# Side-chain requirements at a nanobody interface with a cytochrome c-type biogenesis protein

The target is the cytochrome c-type biogenesis protein H Ig-like domain-containing protein from Neptuniibacter caesariensis, and the sequence used may represent a single domain: MVTNVSIAEEQSSPVFQIGVTISNKLPTERFSQNWPVHVYLTSPGSKIPLSSKTTRLDQLPFKTTLTEKDNVLPMFTLKGHKELVLVVKISSSGDPHKTGSEDYRQVSPAFEISPNDKTSLSMTLSEQ

The starting binder is a nanobody (VHH): EVQLVESGGGLVQAGGSLRLSCVASGITIEDEVLAWYRQPPGNERDWVATIYETKTDYADSVKGRFTVSRDNAKNTLYLQMNSLEPEDTATYYCWDLFDNIWGQGTLVTVSS

Predicted complex (target, then binder):
């Protein structure tokens, strides 16, 4: 008797629980309330966002979960990376008089991931 | 200034083929992550295909029927659409990831 066992590979996706707050040392008056805030994961030194969510400046503090369901493009996945960074960007794209030089970016230290772990991250946006 | 301009849309019968073009200026498409999206009437934009370097990726609904490609000498992105179905009716947009720039769109209507 020959049995063909189809082993469905159990895929676990990394889960990142993200909190973003804003410090009173970063005066929000230089930004407008309608400016988007992009919260995303990428590999260190990369320009390619992997998993991302967008909120607004007036919605901080912001809590969210990033998983493979939040990938910007399906080609660029969280799986297979050994290290990631969290990036938070306040984008001046909400102001037609701005060219992007007023954008604010903050990047976390690199952290290692494992495919089965939940990772909790916080970032407090502050003057640099 | 980065600009993306789509063309090649039109009316086509089910089972037909159409090739869309997206001409870029202000960037060199060879170095970009480029994608096609489509927006069916009354619906949200859906991802269709991506090209980056030598790699391509497709939504399940178009795999085997659509092919994304580029001509670096003409700075142009293409979407070859074969075996078109009425469900492919949409406005098609090209998108550049790094600058977050969309084209104006080109309408494809697939009649039954």
């Amino acid at each position: 008797m020959v049995t063909n066992v189809s082993i469905a590979e159990e895929q676990s996706s990394p889960v990142f629980q993200i909190g973003v707050t804003i410090s009173n040392k970063l005066p929000t008056e230089r930004f407008s309330q309608n400016w988007p805030v992009h919260v995303y994961l990428t590999s260190p030194g990369s320009k390619i966002p992997l998993s991302s969510k967008t909120t607004r400046l007036d919605q901080l503090p912001f809590k969210t979960t990033l998983t493979e369901k939040d990938n910007v493009l399906p080609m660029f996945t969280l799986k297979g990376h050994k290290e990631l960074v969290l990036v938070v960007k306040i984008s001046s794209s909400g102001d037609p008089h701005k060219t992007g030089s007023e954008d604010y970016r903050q990047v976390s230290p690199a952290f290692e991931i494992s495919p089965n772990d939940k990772t909790s991250l916080s970032m407090t946006l502050s003057e640099q | 200034e980065v600009q993306l301009v789509e063309s090649g849309g039109g009316l086509v019968q089910a089972g037909g083929s159409l090739r869309l073009s997206c001409v870029a200026s202000g960037i060199t498409i060879e170095d970009e992550v480029l994608a096609w999206y489509r927006q069916p009437p009354g619906n949200e934009r859906d991802w269709v295909a991506t090209i980056y370097e030598t790699k391509t990726d497709y939504a399940d609904s178009v795999k085997g029927r659509f092919t994304v490609s580029r001509d670096n000498a003409k700075n142009t992105l293409y979407l070859q659409m074969n075996s078109l179905e009425p469900e492919d009716t949409a406005t098609y947009y090209c998108w550049d990831l790094f600058d977050n720039i969309w084209g104006q769109g080109t309408l494809v209507t697939v009649s039954s």

The site involves two target loops, one bearing K47, I48 and P49, the other L73, P74, M75 and F76. Apart from the lysine, these side chains are nonpolar. The binder meets them with its three complementarity-determining regions (CDRs) and its framework residue W47, which lies against target P74. Residues are numbered sequentially along each chain, without an antibody numbering scheme.

All structures here are computed models, and all binding outcomes are predictions drawn from them rather than measurements. Each variant is built from the best design so far, the current lead, and compared with it. Substitutions always refer to the binder.

## Contacts around target K47, M75 and F76

The first variant combines D57N in CDR2 with F98N in CDR3. In the starting design, D57 rests against target M75, and F98 against target K47 and I48. The variant comes out far behind in the prediction, with no reliable binding arrangement. Losing a charge at one position and a broad nonpolar ring at the other could each be responsible.

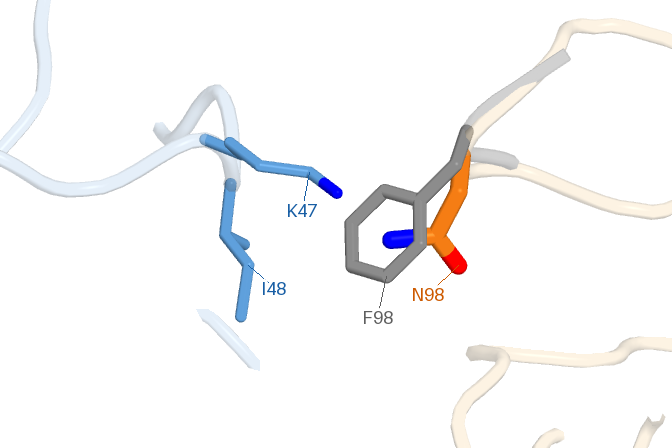
F98N near target K47 and I48, with the variant laid onto the earlier design's pose; in the close-ups, the old side chain is gray, the new one orange and the target's residues blue. Dashes in these pictures mark polar contacts in a single prediction; the text goes by what most predictions agree on, which may be fewer bonds.

T50V replaces a CDR2 threonine that contacts target M75, while F98W enlarges the ring beside target K47 and I48. Computed binding goes down sharply, and the model cannot place the binder with confidence. Valine lacks threonine's hydroxyl and tryptophan needs more room than phenylalanine, so even these chemically modest changes may disturb the fit.

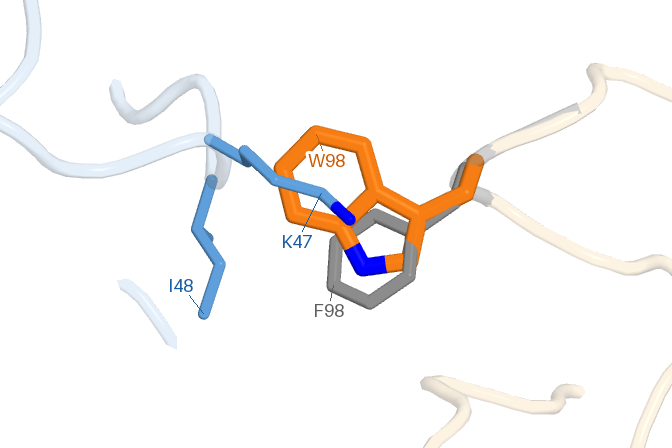
F98W beside target K47 and I48, superimposed on the earlier design's pose.

D57N is next paired with F98R, again altering the residues against target M75 and the K47–I48 segment. This variant is greatly inferior by the score and yields no dependable complex. Arginine could be repelled by target K47, although D57N is an equally possible cause.

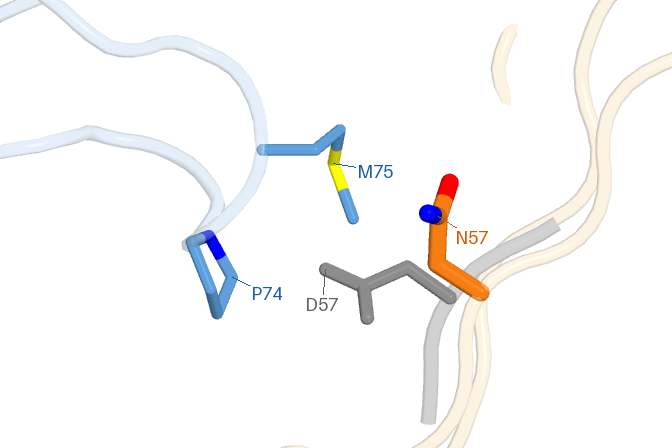
D57N with target P74 and M75.

V33M lengthens the CDR1 residue that touches target F76, and D57A shortens the one on target M75. The pair underperforms severely in silico, leaving the binder's position uncertain. Methionine may crowd a space suited to valine, while alanine removes both the charge and some of the reach of aspartate.

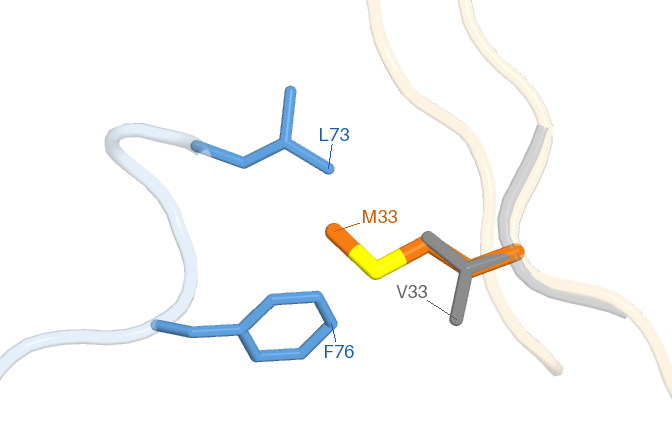
V33M near target L73 and F76, overlaid on the earlier design's pose.

## The surface around target L73 and P49

A35M alters a CDR1 alanine that only grazes target L73, and L97R replaces the CDR3 leucine lying on target P49. Computed binding falls steeply, with no trustworthy pose to inspect. A plausible difficulty is that arginine brings a charge into nonpolar surroundings. Methionine may also exceed the space available at position 35.

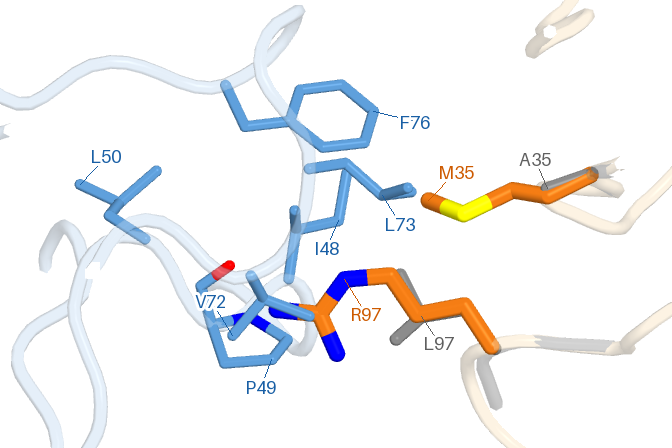
L97R and A35M among target I48, P49, L50, V72, L73 and F76, laid onto the earlier design's pose.

A35P and T56G both change residues in marginal contact, A35 with target L73 and T56, in CDR2, with target M75. The variant lands far behind in the prediction, and no convincing complex emerges. Such light contacts explain little. Proline restricts the backbone and glycine loosens it, so the damage may lie in the binder's own shape.

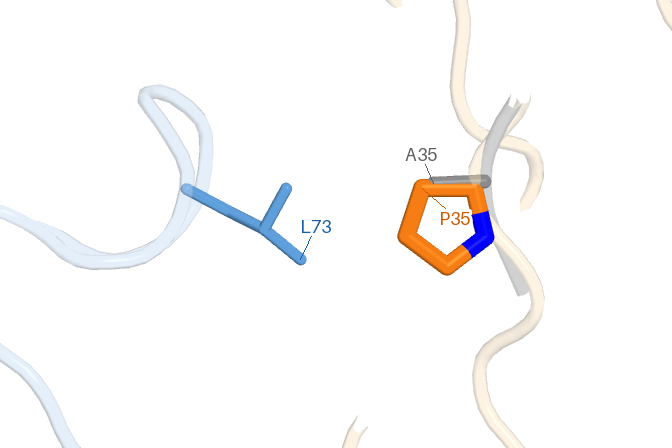
A35P and target L73, shown on the earlier design's pose.

T50F puts a ring in place of the threonine on target M75, and L97I rearranges the branching of the side chain on target P49. The result is inferior by the score. The binder shifts, with F50 touching target L73, M75 and F76, and I97 touching target P49, L73 and F76. Binder D31 gains a backbone hydrogen bond to target K47, and binder W47 reaches target L73 and M75.

Meanwhile, binder Y52 loses target F76, binder W95 loses target L73, and binder F98 loses target I48. The added bulk may displace the binder, so that new contacts come at the expense of established ones.

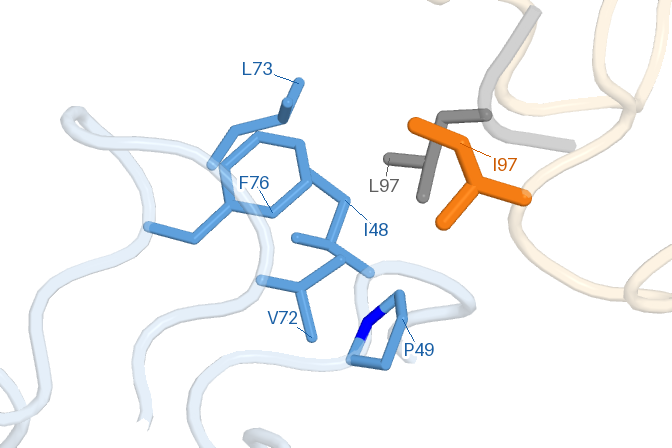
L97I with target I48, P49, V72, L73 and F76.

## Aromatic residues and their neighbors

T28I changes a CDR1 residue with no persistent target contact, and F98D replaces the ring against target K47 and I48 with a short acid. Computed binding goes down. I28 makes no lasting contact either, while D98 touches target K47 and forms a salt bridge with it but no longer reaches I48. Binder V33 picks up target I48, and binder L97 picks up target L73. An exposed salt bridge may be poor compensation for lost nonpolar packing, though a cost from T28I cannot be excluded.

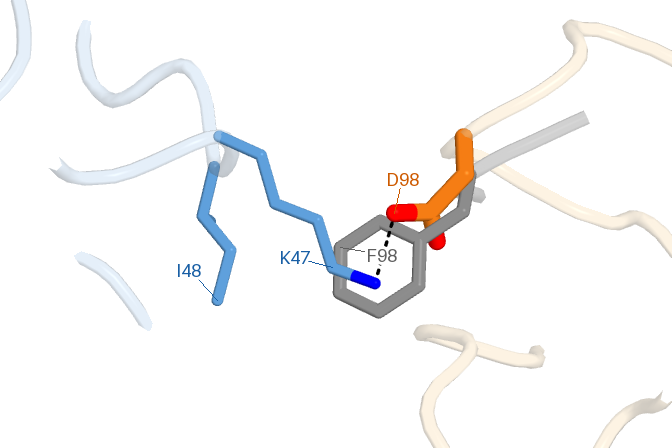
F98D beside target K47 and I48.

V33P and L97F replace the aliphatic residues on target F76 and P49, respectively. The variant underperforms by a wide margin in silico and has no well-defined pose. Proline could distort CDR1, and a rigid phenyl ring may not fit where leucine does.

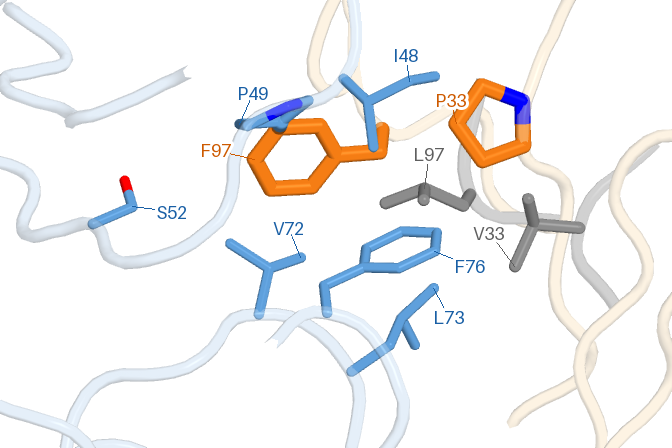
L97F and V33P with target I48, P49, S52, V72, L73 and F76.

A35I enlarges the alanine at the edge of target L73, while F98M puts a flexible chain in place of the ring on target K47 and I48. The design is far inferior by the score, and its placement is unresolved. Every replacement of A35 has now accompanied a large loss, suggesting a need for a small residue, although none is tested alone.

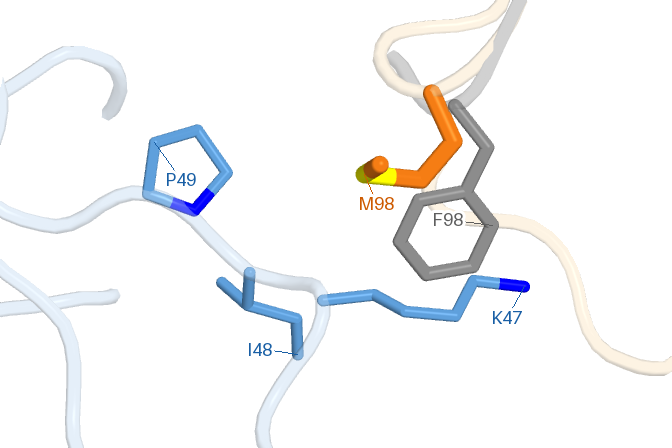
F98M near target K47, I48 and P49, superimposed on the earlier design's pose.

Y52F removes the hydroxyl from the CDR2 tyrosine against target I48 and F76, and F98N again replaces the ring on target K47 and I48. This combination comes out behind in the prediction. F52 keeps the tyrosine's partners, but N98 has no stable contact. Binder V33 gains target I48, binder W47 and L97 gain target L73, and binder D57 loses target M75.

The missing packing at position 98 is a likely cost. Because F98N fares worse alongside D57N, it probably does not account for that earlier collapse alone.

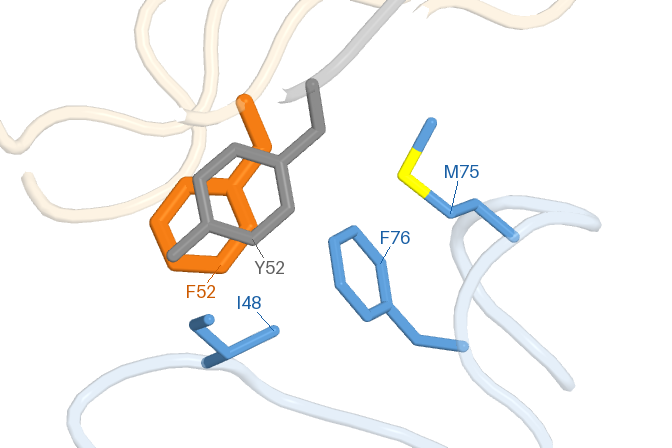
Y52F with target I48, M75 and F76.

D57E lengthens the acid on target M75, and W95Y shrinks the CDR3 aromatic residue on target L73. Computed binding drops heavily, and the model settles on no credible arrangement. Keeping the charge and the aromatic character is not enough here, perhaps because the exact dimensions of one or both side chains matter.

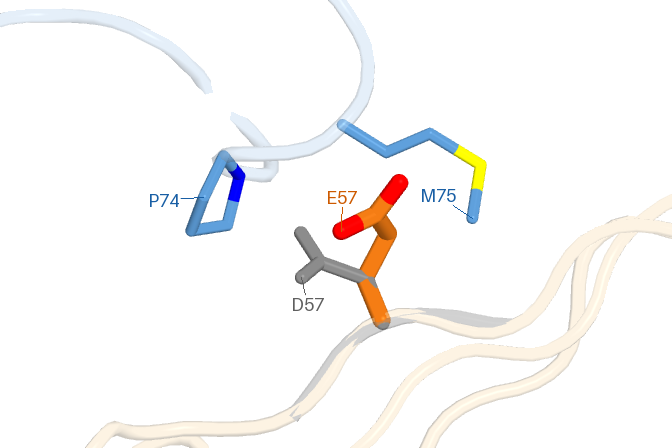
D57E near target P74 and M75, overlaid on the earlier design's pose.

Y52K replaces the ring against target I48 and F76, and L97F again alters the leucine on target P49. The variant trails far behind in the prediction, without a dependable pose. Lysine is a poor chemical match for those nonpolar partners, and the second large loss involving L97F is consistent with limited room at position 97.

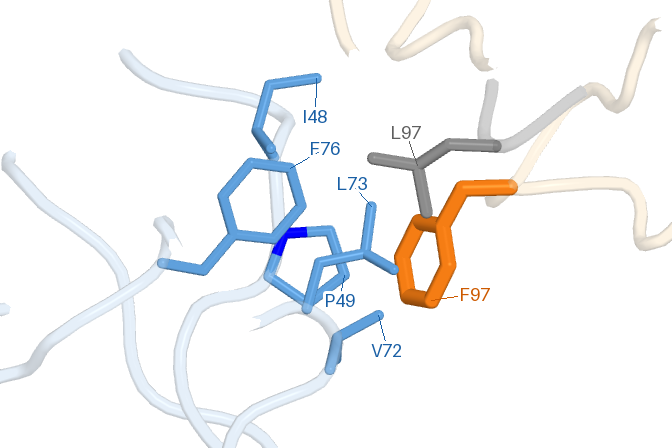
L97F among target I48, P49, V72, L73 and F76.

D57T changes the residue on target M75, while F98Y adds a hydroxyl to the ring on target K47 and I48. The pair strongly underperforms in silico, and the binding geometry is indeterminate. All replacements of D57 have accompanied large losses, so it may help to organize CDR2, but the partner substitutions prevent a firm assignment.

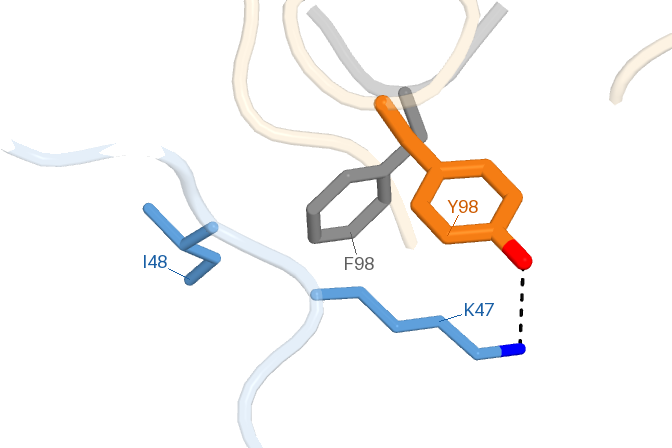
F98Y with target K47 and I48.

## CDR3 and the interface margins

F98E replaces the ring on target K47 and I48 with a longer acid than aspartate. It is combined with N100F, at a CDR3 position that has no sustained target contact. The variant comes out ahead in the prediction and becomes the current lead, carrying both substitutions forward.

E98 retains contact with target K47 and I48, while F100 reaches target P49 and the strand residues H38 and Y40. At the binder's N terminus, E1 meets target K98, and V2 rests against target T99 with a backbone hydrogen bond. Binder D57 loses target M75, so that contact appears dispensable.

The new ring plausibly extends the interface, and glutamate may be long enough to preserve packing while placing its charge near the lysine. Neither substitution is isolated, so the gain belongs to the pair.

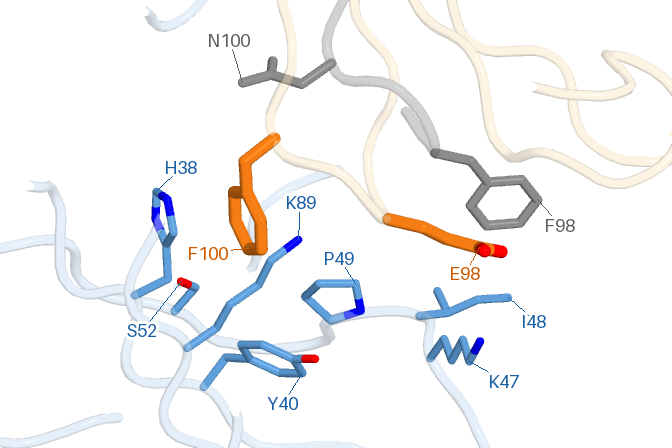
F98E and N100F with target H38, Y40, K47, I48, P49, S52 and K89.

E53R reverses the charge of a CDR2 residue with no regular target contact, and T56L replaces the threonine that brushes target M75. This variant outperforms the current lead in silico and takes its place, with both substitutions retained. R53 still makes no lasting contact and L56 still only brushes target M75, so the contacts do not explain the improvement.

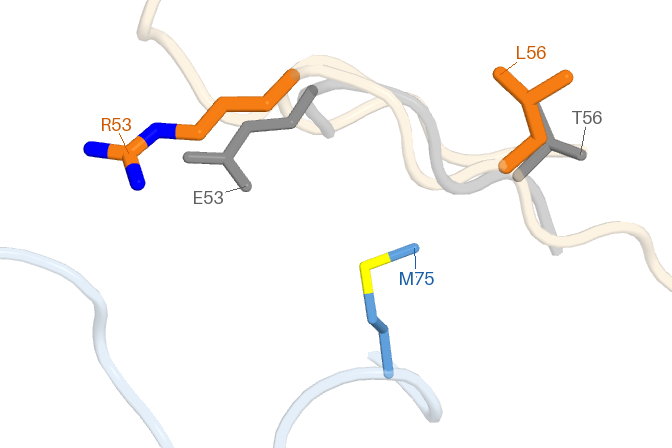
T56L and E53R with target M75.

I29V shortens a CDR1 residue without a persistent target contact. L97V shortens the leucine that, in the current lead, touches target P49, V72, L73 and F76. Computed binding is essentially unchanged, and the current lead is kept. V29 has no lasting contact, V97 retains only target P49 and L73, and binder A35 and W95 lose target L73. A smaller aliphatic residue therefore seems tolerable at position 97 in this background, despite the reduced packing.

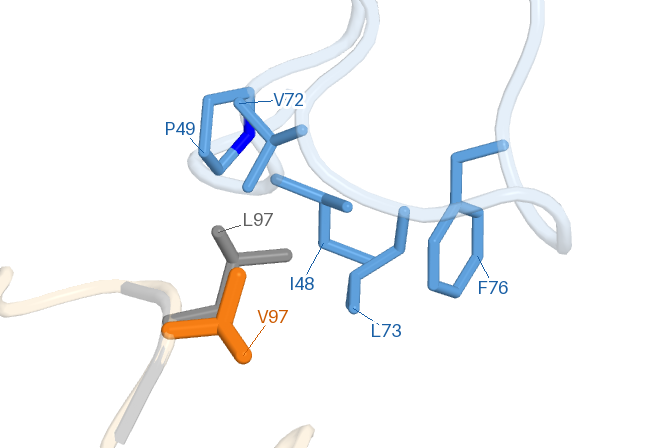
L97V with target I48, P49, V72, L73 and F76.

## The assembled interface

The best design overall carries E53R, T56L, F98E and N100F. It is superior to the starting design by the score, and its interface is predicted with confidence. Its sequence is: EVQLVESGGGLVQAGGSLRLSCVASGITIEDEVLAWYRQPPGNERDWVATIYRTKLDYADSVKGRFTVSRDNAKNTLYLQMNSLEPEDTATYYCWDLEDFIWGQGTLVTVSS

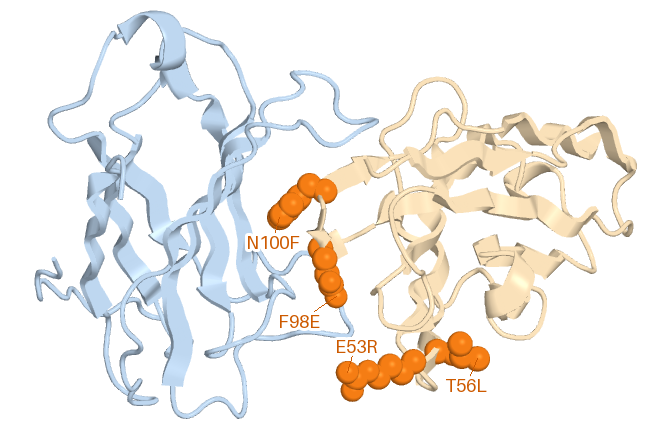
The whole final complex, with the target in pale blue, the binder in pale orange and the side chains that differ from the start as orange spheres.

The predictions favor a binder that covers the target's nonpolar loops with closely fitted side chains. Binder L97 sits centrally, against target P49, V72, L73 and F76. Binder A35, Y37, W47 and W95 also surround target L73, while binder V33 and Y52 share target I48 and F76, and binder T50 and K55 meet target M75. This core appears to suit small residues at positions 33, 35 and 50, aromatic rings at 52 and 95, and leucine, or perhaps valine, at 97.

Beyond the core, the favored combination is glutamate at binder position 98, against target K47 and I48, and phenylalanine at 100, against target H38, Y40 and P49. Binder V2 and residues 99 to 104 engage the target loop from P96 to T99 through packing and backbone hydrogen bonds. Arginine at 53 and leucine at 56 are favored together, for reasons that remain unclear.

The predictions argue against added bulk or proline at binder positions 33 and 35, a ring at 50, a ring or positive charge at 97, lysine at 52 and replacement of D57. At position 98, both variants modeled with a residue too short to reach target I48 fare worse, even when a salt bridge forms. Because all substitutions are made in pairs, these preferences remain inferences about the individual positions.